Interviewer: How does a binder cover a patch of aromatic and aliphatic side chains while accommodating the charges around it? That is the problem posed by this site on the retrovirus-related Pol polyprotein from transposon 17.6 of Trichonephila inaurata madagascariensis.

The target sequence is: MKHVDALSRHPVMNITYDEITAKIQNAQNKAEYITTIKQIEDSGKVNDFRILNDILLKLVDGKELLVVPDSMQTEIIKRAHDKGHFAVAKTEQIITLDYYFPKLTCKVQNVLAKLCSLYFGE

The starting minibinder, 85 residues long, is: SPSDSDADDIINLIIAAIPEVDKYIRELEESGDEEDEEEIRILRMLAKRLRSYLSELSDNPEGVSDEIVELVLVIIAAVRERIQQ

Predicted starting complex, target first:
């Protein structure tokens, strides 16, 4: 009768960005390493991090980037890759418009290598 | 990807930092200043995490995530900045 799949409900650019940002905020609050950084930041120490609306951001080259918890990094990489099936460098460039996580290049390479194996594994 | 050399460097940083934070906690405790109670609580939490990560890095350095390595560096910088205050 009714569609229960929220992802099929006429995604608009703002709705898509709001949904992923909300997921990142929720995942940050479950990641002990991020909540520790938030505690340090709240107590007066600031080195390249900022909190805005309960979201941890990292300052990289003058840009405030969303810190992606380890639980969501593969999803972020796949979403960036799916925009055009880009190679590593372009996928990385797209991610770093909005997001930060450590060892990004290596993690992108690993995810894309796995995707390539699934495409041609049969 | 963390190498054995990278893990050794982080271990050495933790080993150097732990006595520094322990000494500062003792100094704050001895002063008895009520304003320091929250600072002592935060420093004890950070020292406990440094010890836990030291043990984990020493036992299984390849099992420690890049996120934990970044956190350790953030903690050490935070501790040293607070001591210099």

Designer: Its second and third helices face the site. Every structure and outcome here is computed, and none has been tested experimentally.

Interviewer: Binder Glu70 pairs with target Lys58 and hydrogen-bonds to Tyr100, while Ala78 grazes target Ile40. Does Glu70→Ile/Ala78→Phe weaken or strengthen binding?

Designer: It greatly weakens predicted binding. Ile70 meets target Pro102, and Phe78 lies against Ile40 and Val46. Binder Glu67 also loses its salt bridge to target Lys107, so the added packing may not repay the disturbed polar contacts.

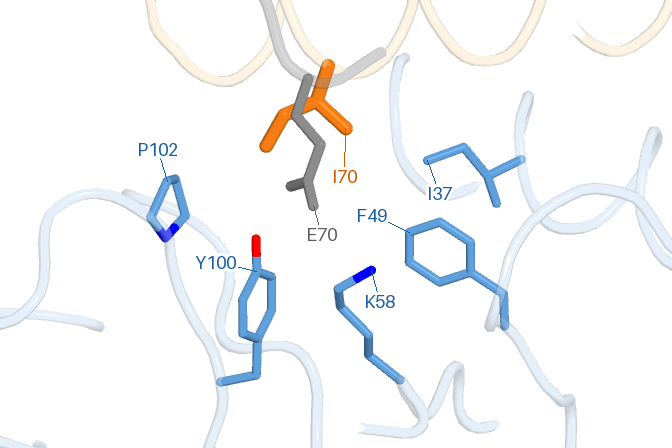
Glu70→Ile, old side chain gray and new orange, with target residues including Lys58, Tyr100 and Pro102 in blue. Only one of the repeated predictions is pictured each time, with dashes for its possible hydrogen bonds; the text goes by what most predictions agree on, which may be fewer bonds.

Interviewer: Arg49 pairs with target Glu32 and hydrogen-bonds to Thr36; Glu56 has no steady partner. With Arg49→Lys/Glu56→Gln, does the binder become less sticky?

Designer: No, it is predicted to be stickier, and this becomes the baseline. Lys49 keeps the salt bridge and rests on target Thr36, while Gln56 stays unengaged. The contacts don't explain the gain.

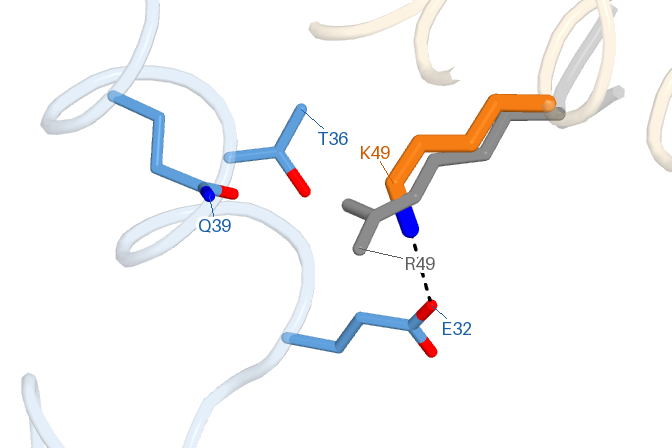
Arg49→Lys beside target Glu32, Thr36 and Gln39.

Interviewer: Met45 touches target Gln39, Lys49 and Tyr53 face Glu32, and Leu71 covers Tyr33, Thr36 and Ile37. With Met45→Leu/Lys49→Ser/Tyr53→Phe/Leu71→Ile, would the complex be more or less stable?

Designer: Far less stable, as modelled. Leu45 adds target Ile40, but Ser49 loses the salt bridge and Ile71 retains only target Ile37. Thinner coverage of that target helix may be responsible.

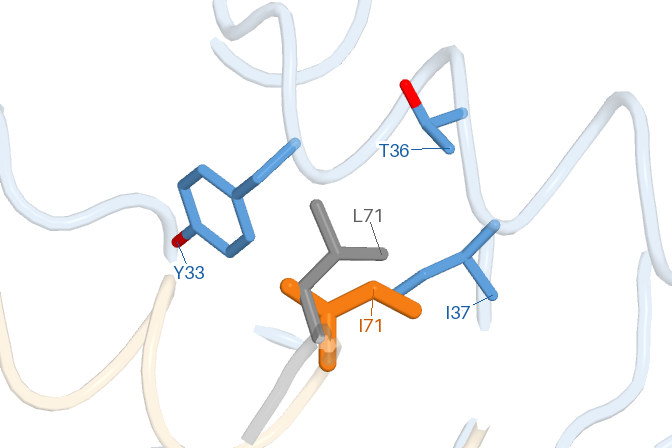
Leu71→Ile against target Tyr33, Thr36 and Ile37.

Interviewer: Neither Ser65 nor Arg80 steadily touches the target. How would Ser65→Thr/Arg80→Asp change engagement?

Designer: It weakens predicted engagement. Neither replacement finds a steady partner, so the contacts leave this unexplained.

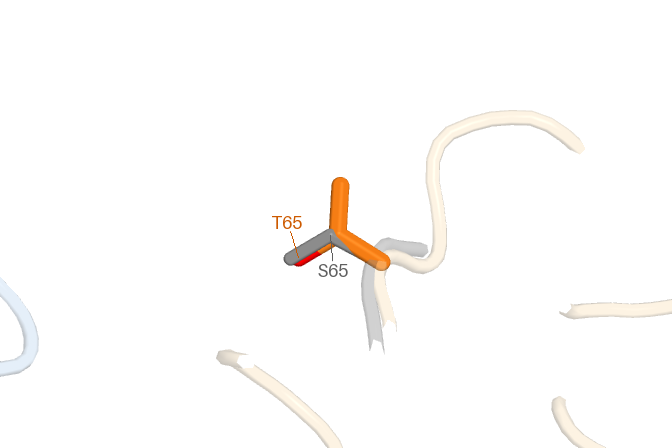
Ser65→Thr, with no target residue near enough to draw.

Interviewer: Arg82 hydrogen-bonds to target Ser43 and the Ile40 backbone, Lys49 and Glu70 hold their salt bridges, and Ala78 grazes Ile40. Does Lys49→Leu/Glu70→Leu/Ala78→Tyr/Arg82→Ile weaken or strengthen binding?

Designer: Predicted binding weakens sharply, and the binder shifts. Leu70 meets target Tyr33, Tyr100 and Pro102, and Tyr78 reaches Lys45 and Val46, but Leu49 and Ile82 touch little. Removing several polar links together may loosen its orientation.

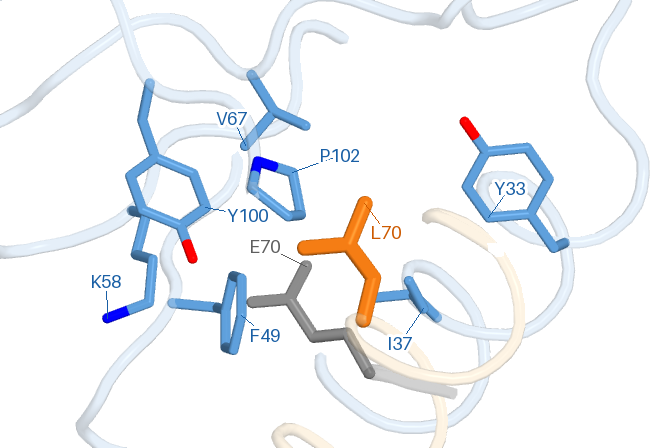
Glu70→Leu among target Tyr33, Lys58, Tyr100 and Pro102.

Interviewer: Arg41 has no steady partner, while Leu71 sits on target Tyr33, Thr36 and Ile37. Is the Arg41→Asp/Leu71→Asn design less sticky?

Designer: Yes, far less by prediction, with no reliable placement on the target. Burying a polar amide against that largely nonpolar patch is a plausible cause, though Asp41 could contribute.

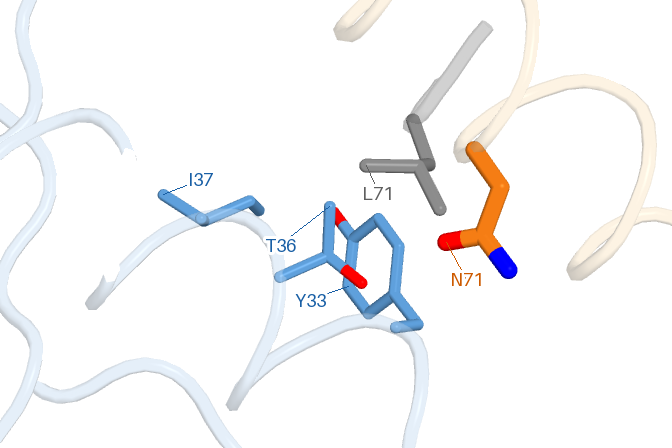
Leu71→Asn with target Tyr33, Thr36 and Ile37.

Interviewer: Ile42 and Leu46 touch target Ser43 and Ile40; Glu67 and Glu70 pair with target Lys107 and Lys58. Would Ile42→Thr/Leu46→Gln/Glu67→Lys/Glu70→Lys make the complex more or less stable?

Designer: Much less stable in the prediction, which settles on no convincing arrangement. Lysines facing lysines probably repel, and the other substitutions remove hydrophobic surface.

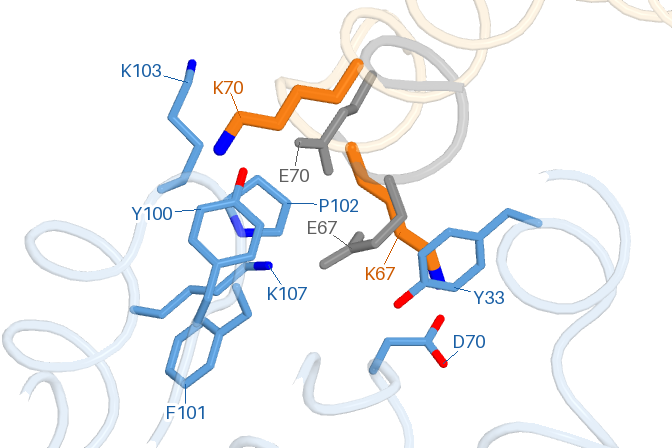
Glu67→Lys/Glu70→Lys overlaid on the baseline's pose, near target Asp70, Tyr100, Lys103 and Lys107.

Interviewer: Glu67 also sits near a like charge, target Asp70. With Glu70 on target Lys58, Leu71 on Tyr33 and Arg82 on Ser43, how would Glu67→Leu/Glu70→Asp/Leu71→Phe/Arg82→His change engagement?

Designer: Computed engagement falls steeply. Binder Asp70 keeps the salt bridge, Leu67 reaches target Pro69, Phe71 adds Ile34 and Phe49, and His82 meets Lys45. Hydrogen bonds lost at 67 and 82, or bulk at 71, may outweigh that packing.

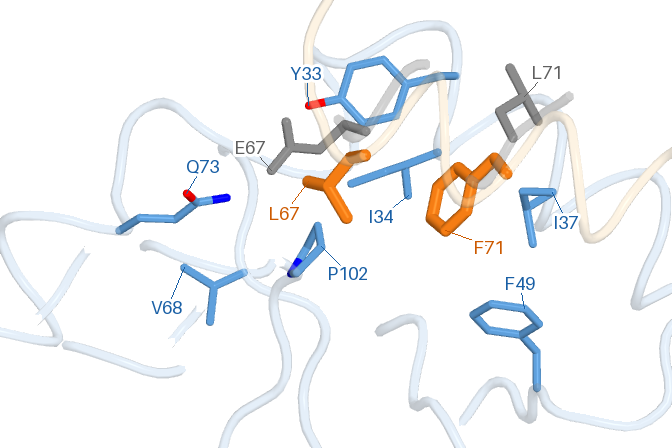
Glu67→Leu/Leu71→Phe near target Tyr33, Ile34, Phe49 and Pro102.

Interviewer: Ser65 is free, Glu67 lies on target Tyr33 and Pro102, Leu71 on Ile37 and its neighbours, and Arg82 bonds to Ser43. Does Ser65→Thr/Glu67→Trp/Leu71→Val/Arg82→Val weaken or strengthen binding?

Designer: It strengthens predicted binding, and all four enter the baseline. Trp67 nestles among target Tyr33, Ile34, Ile37, Val67, Pro69, Tyr100 and Pro102, hydrogen-bonding to the Val68 backbone. Thr65 bonds to target Asp70, Val71 keeps leucine's partners, and Val82 touches target Lys45. An indole offers a broad nonpolar face plus a hydrogen-bond donor, which likely suits this pocket, but its contribution isn't isolated.

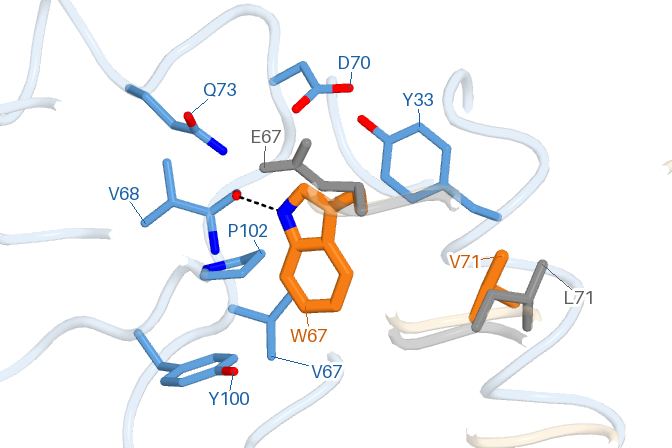
Glu67→Trp/Leu71→Val among target Tyr33, Val68, Tyr100 and Pro102.

Interviewer: Glu70 still holds target Lys58 and Tyr100, and Glu81 touches Lys45. With Glu70→Ser/Glu81→Arg, is the binder less sticky?

Designer: No, about equally sticky as modelled, so the baseline stays. Ser70 only brushes target Pro102, while Arg81 bonds to the Lys45 backbone. Either Glu70's contacts are dispensable here or Arg81 compensates.

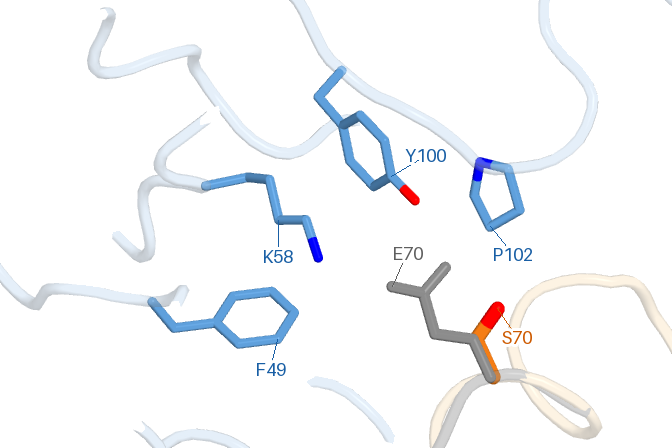
Glu70→Ser near target Lys58, Tyr100 and Pro102.

Interviewer: Tyr53 now hydrogen-bonds to target Glu32, and Val82 rests on Lys45. Would Tyr53→His/Val82→Glu leave the complex more or less stable?

Designer: Far less stable, by prediction. His53 moves onto target Tyr33 and Glu82 pairs with Lys45, but Thr65 lets go of target Asp70. The new salt bridge apparently cannot offset the lost contacts.

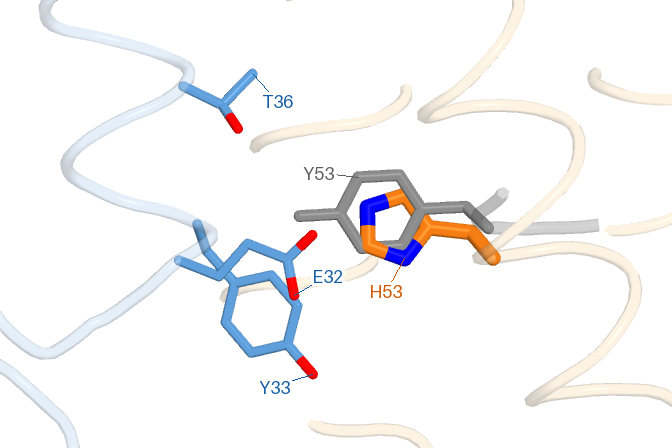
Tyr53→His beside target Glu32, Tyr33 and Thr36.

Interviewer: Ala7 has no steady partner, and Tyr53 has that bond to target Glu32. How would Ala7→Ile/Tyr53→Trp change engagement?

Designer: It strengthens predicted engagement, giving a new baseline. Trp53 lies across target Glu32 and Tyr33, Gln56 now bonds to Glu32, and Met45 meets target Ile40. The larger ring probably improves coverage, though Ile7, still off the interface, might help the fold.

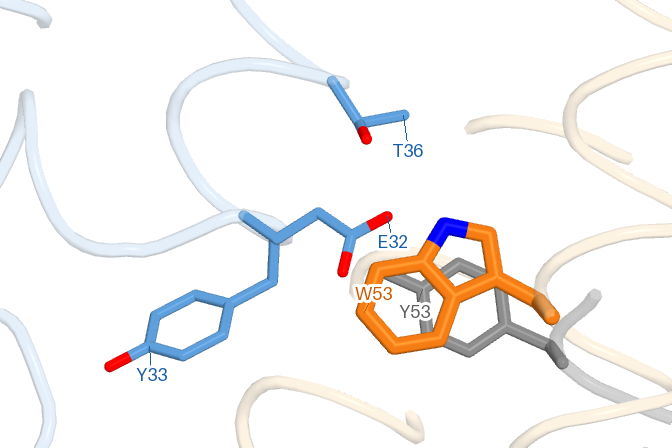
Tyr53→Trp beside target Glu32, Tyr33 and Thr36.

Interviewer: Glu39 is unengaged, and Glu81 only skims target Lys45. Does Glu39→Asp/Glu81→Ala weaken or strengthen binding?

Designer: Neither; predicted binding is about steady, and the baseline stands. Both replacements merely graze target Lys45, suggesting peripheral positions.

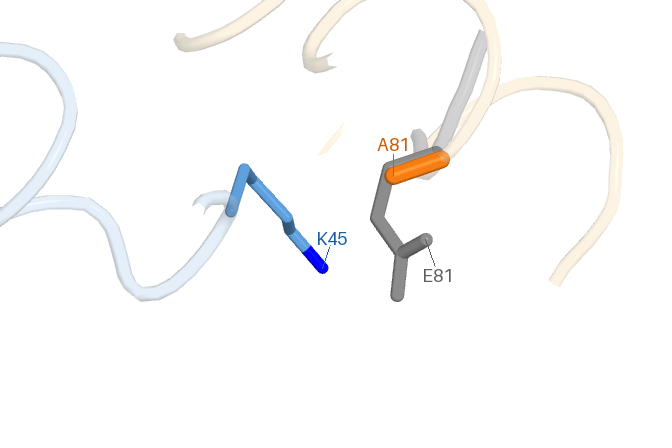
Glu81→Ala near target Lys45.

Interviewer: Met45 touches target Ile40, which Ala78 grazes; Val71 covers Tyr33, Thr36 and Ile37; Val74 meets Phe49. Is Met45→Leu/Val71→Ile/Val74→Ala/Ala78→Ser less sticky?

Designer: Yes, it is expected to be much less sticky. Ile71 trades target Thr36 for Phe49, which Ala74 hardly reaches, and Ser78 bonds to the Lys45 backbone. Binder positions 45 and 46 both leave target Ile40, so eroded hydrophobic packing is a likely cause.

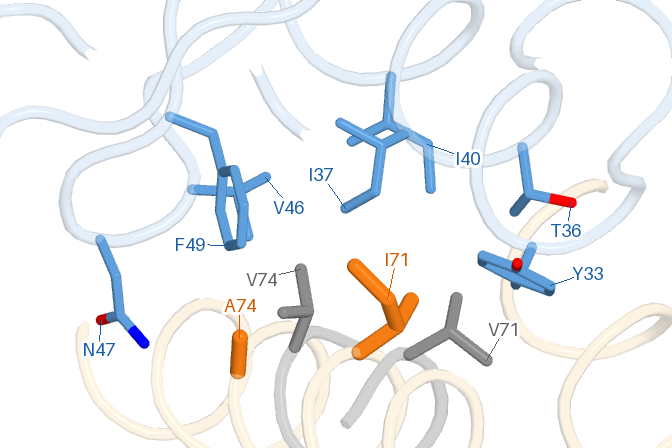
Val71→Ile/Val74→Ala among target Tyr33, Ile37, Ile40 and Phe49.

Interviewer: Asp66 touches target Pro102 and Lys103 and pairs with Lys107; Ile75 sits on target Thr36 and Ile40. With Asp66→Gln/Ile75→Tyr, is the complex more or less stable?

Designer: Far less stable as computed, with no dependable docking. Tyrosine may crowd the target helix, and glutamine cannot keep the salt bridge.

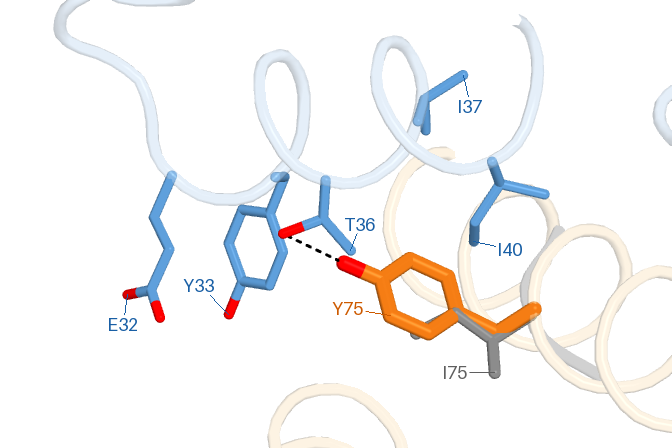
Ile75→Tyr with target Thr36, Ile37 and Ile40.

Interviewer: Ile68 brushes target Tyr33, while Glu70 holds Lys58 and Tyr100. How would Ile68→Ala/Glu70→Pro change engagement?

Designer: It greatly weakens modelled engagement. Ala68 loses touch, and Pro70 just skims target Pro102. Since a design with Ser70 tolerates losing the same bonds, proline may be distorting the helix, or Ile68 may support the fold.

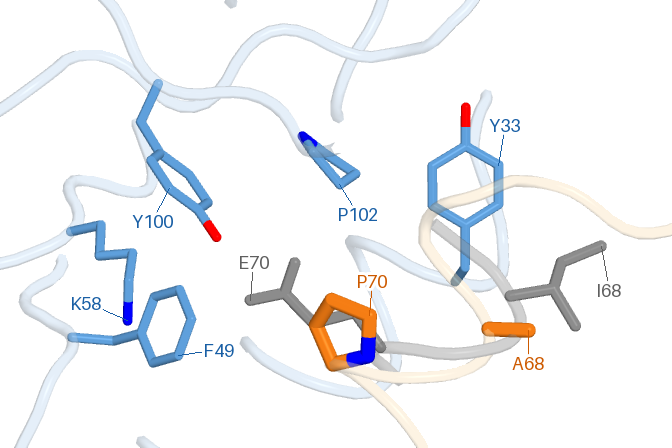
Ile68→Ala/Glu70→Pro near target Tyr33, Lys58, Tyr100 and Pro102.

Interviewer: Leu13 has no steady target contact; Lys49 now rests on target Thr36 and bonds to Gln39. Does Leu13→Gln/Lys49→Leu weaken or strengthen binding?

Designer: Neither, in the prediction, and the baseline is kept. Leu49 lies on target Thr36 and Ile40, so packing may stand in for the hydrogen bond.

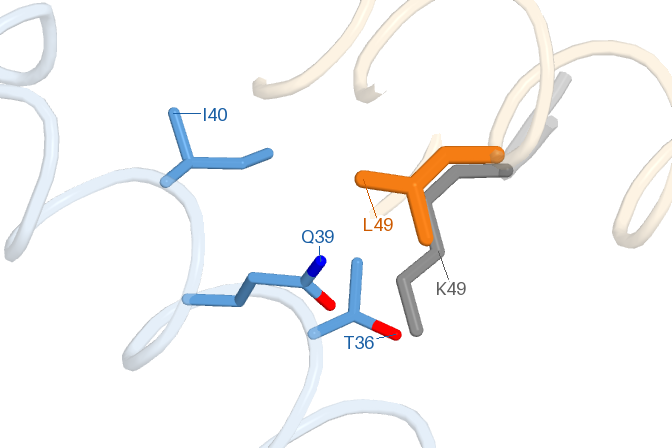
Lys49→Leu beside target Thr36, Gln39 and Ile40.

Interviewer: Which design comes out best overall?

Designer: The one carrying Ala7→Ile/Arg49→Lys/Tyr53→Trp/Glu56→Gln/Ser65→Thr/Glu67→Trp/Leu71→Val/Arg82→Val. It is predicted to bind far better than the start, through a confidently modelled interface.

Its sequence is: SPSDSDIDDIINLIIAAIPEVDKYIRELEESGDEEDEEEIRILRMLAKKLRSWLSQLSDNPEGVTDWIVEVVLVIIAAVREVIQQ

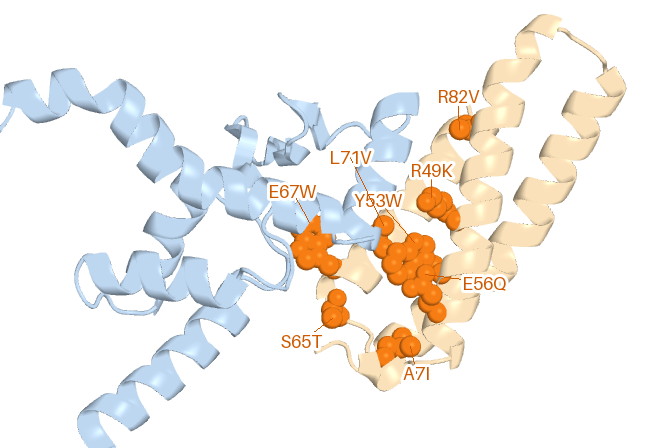
The final complex, target pale blue and binder pale orange, with side chains that differ from the start as orange spheres.

Interviewer: What does this target want from a binder?

Designer: The predictions favor tryptophan at binder position 67, in the pocket lined by target Tyr33, Tyr100 and Pro102, and another at 53 over target Glu32 and Tyr33. They favor aliphatic side chains at 45, 46, 71, 74 and 75, covering target Thr36, Ile37, Ile40 and Phe49. Around these, Thr65, Asp66 and Glu70 complement target Asp70, Lys107 and Lys58, although binder positions 49, 70 and 81 allow some variation.

Because the substitutions come in groups, the cautions are inferences: avoid polar or bulky residues at 71, an aromatic ring at 75, shrinking 74, lysines at 67 and 70, and proline within the third helix.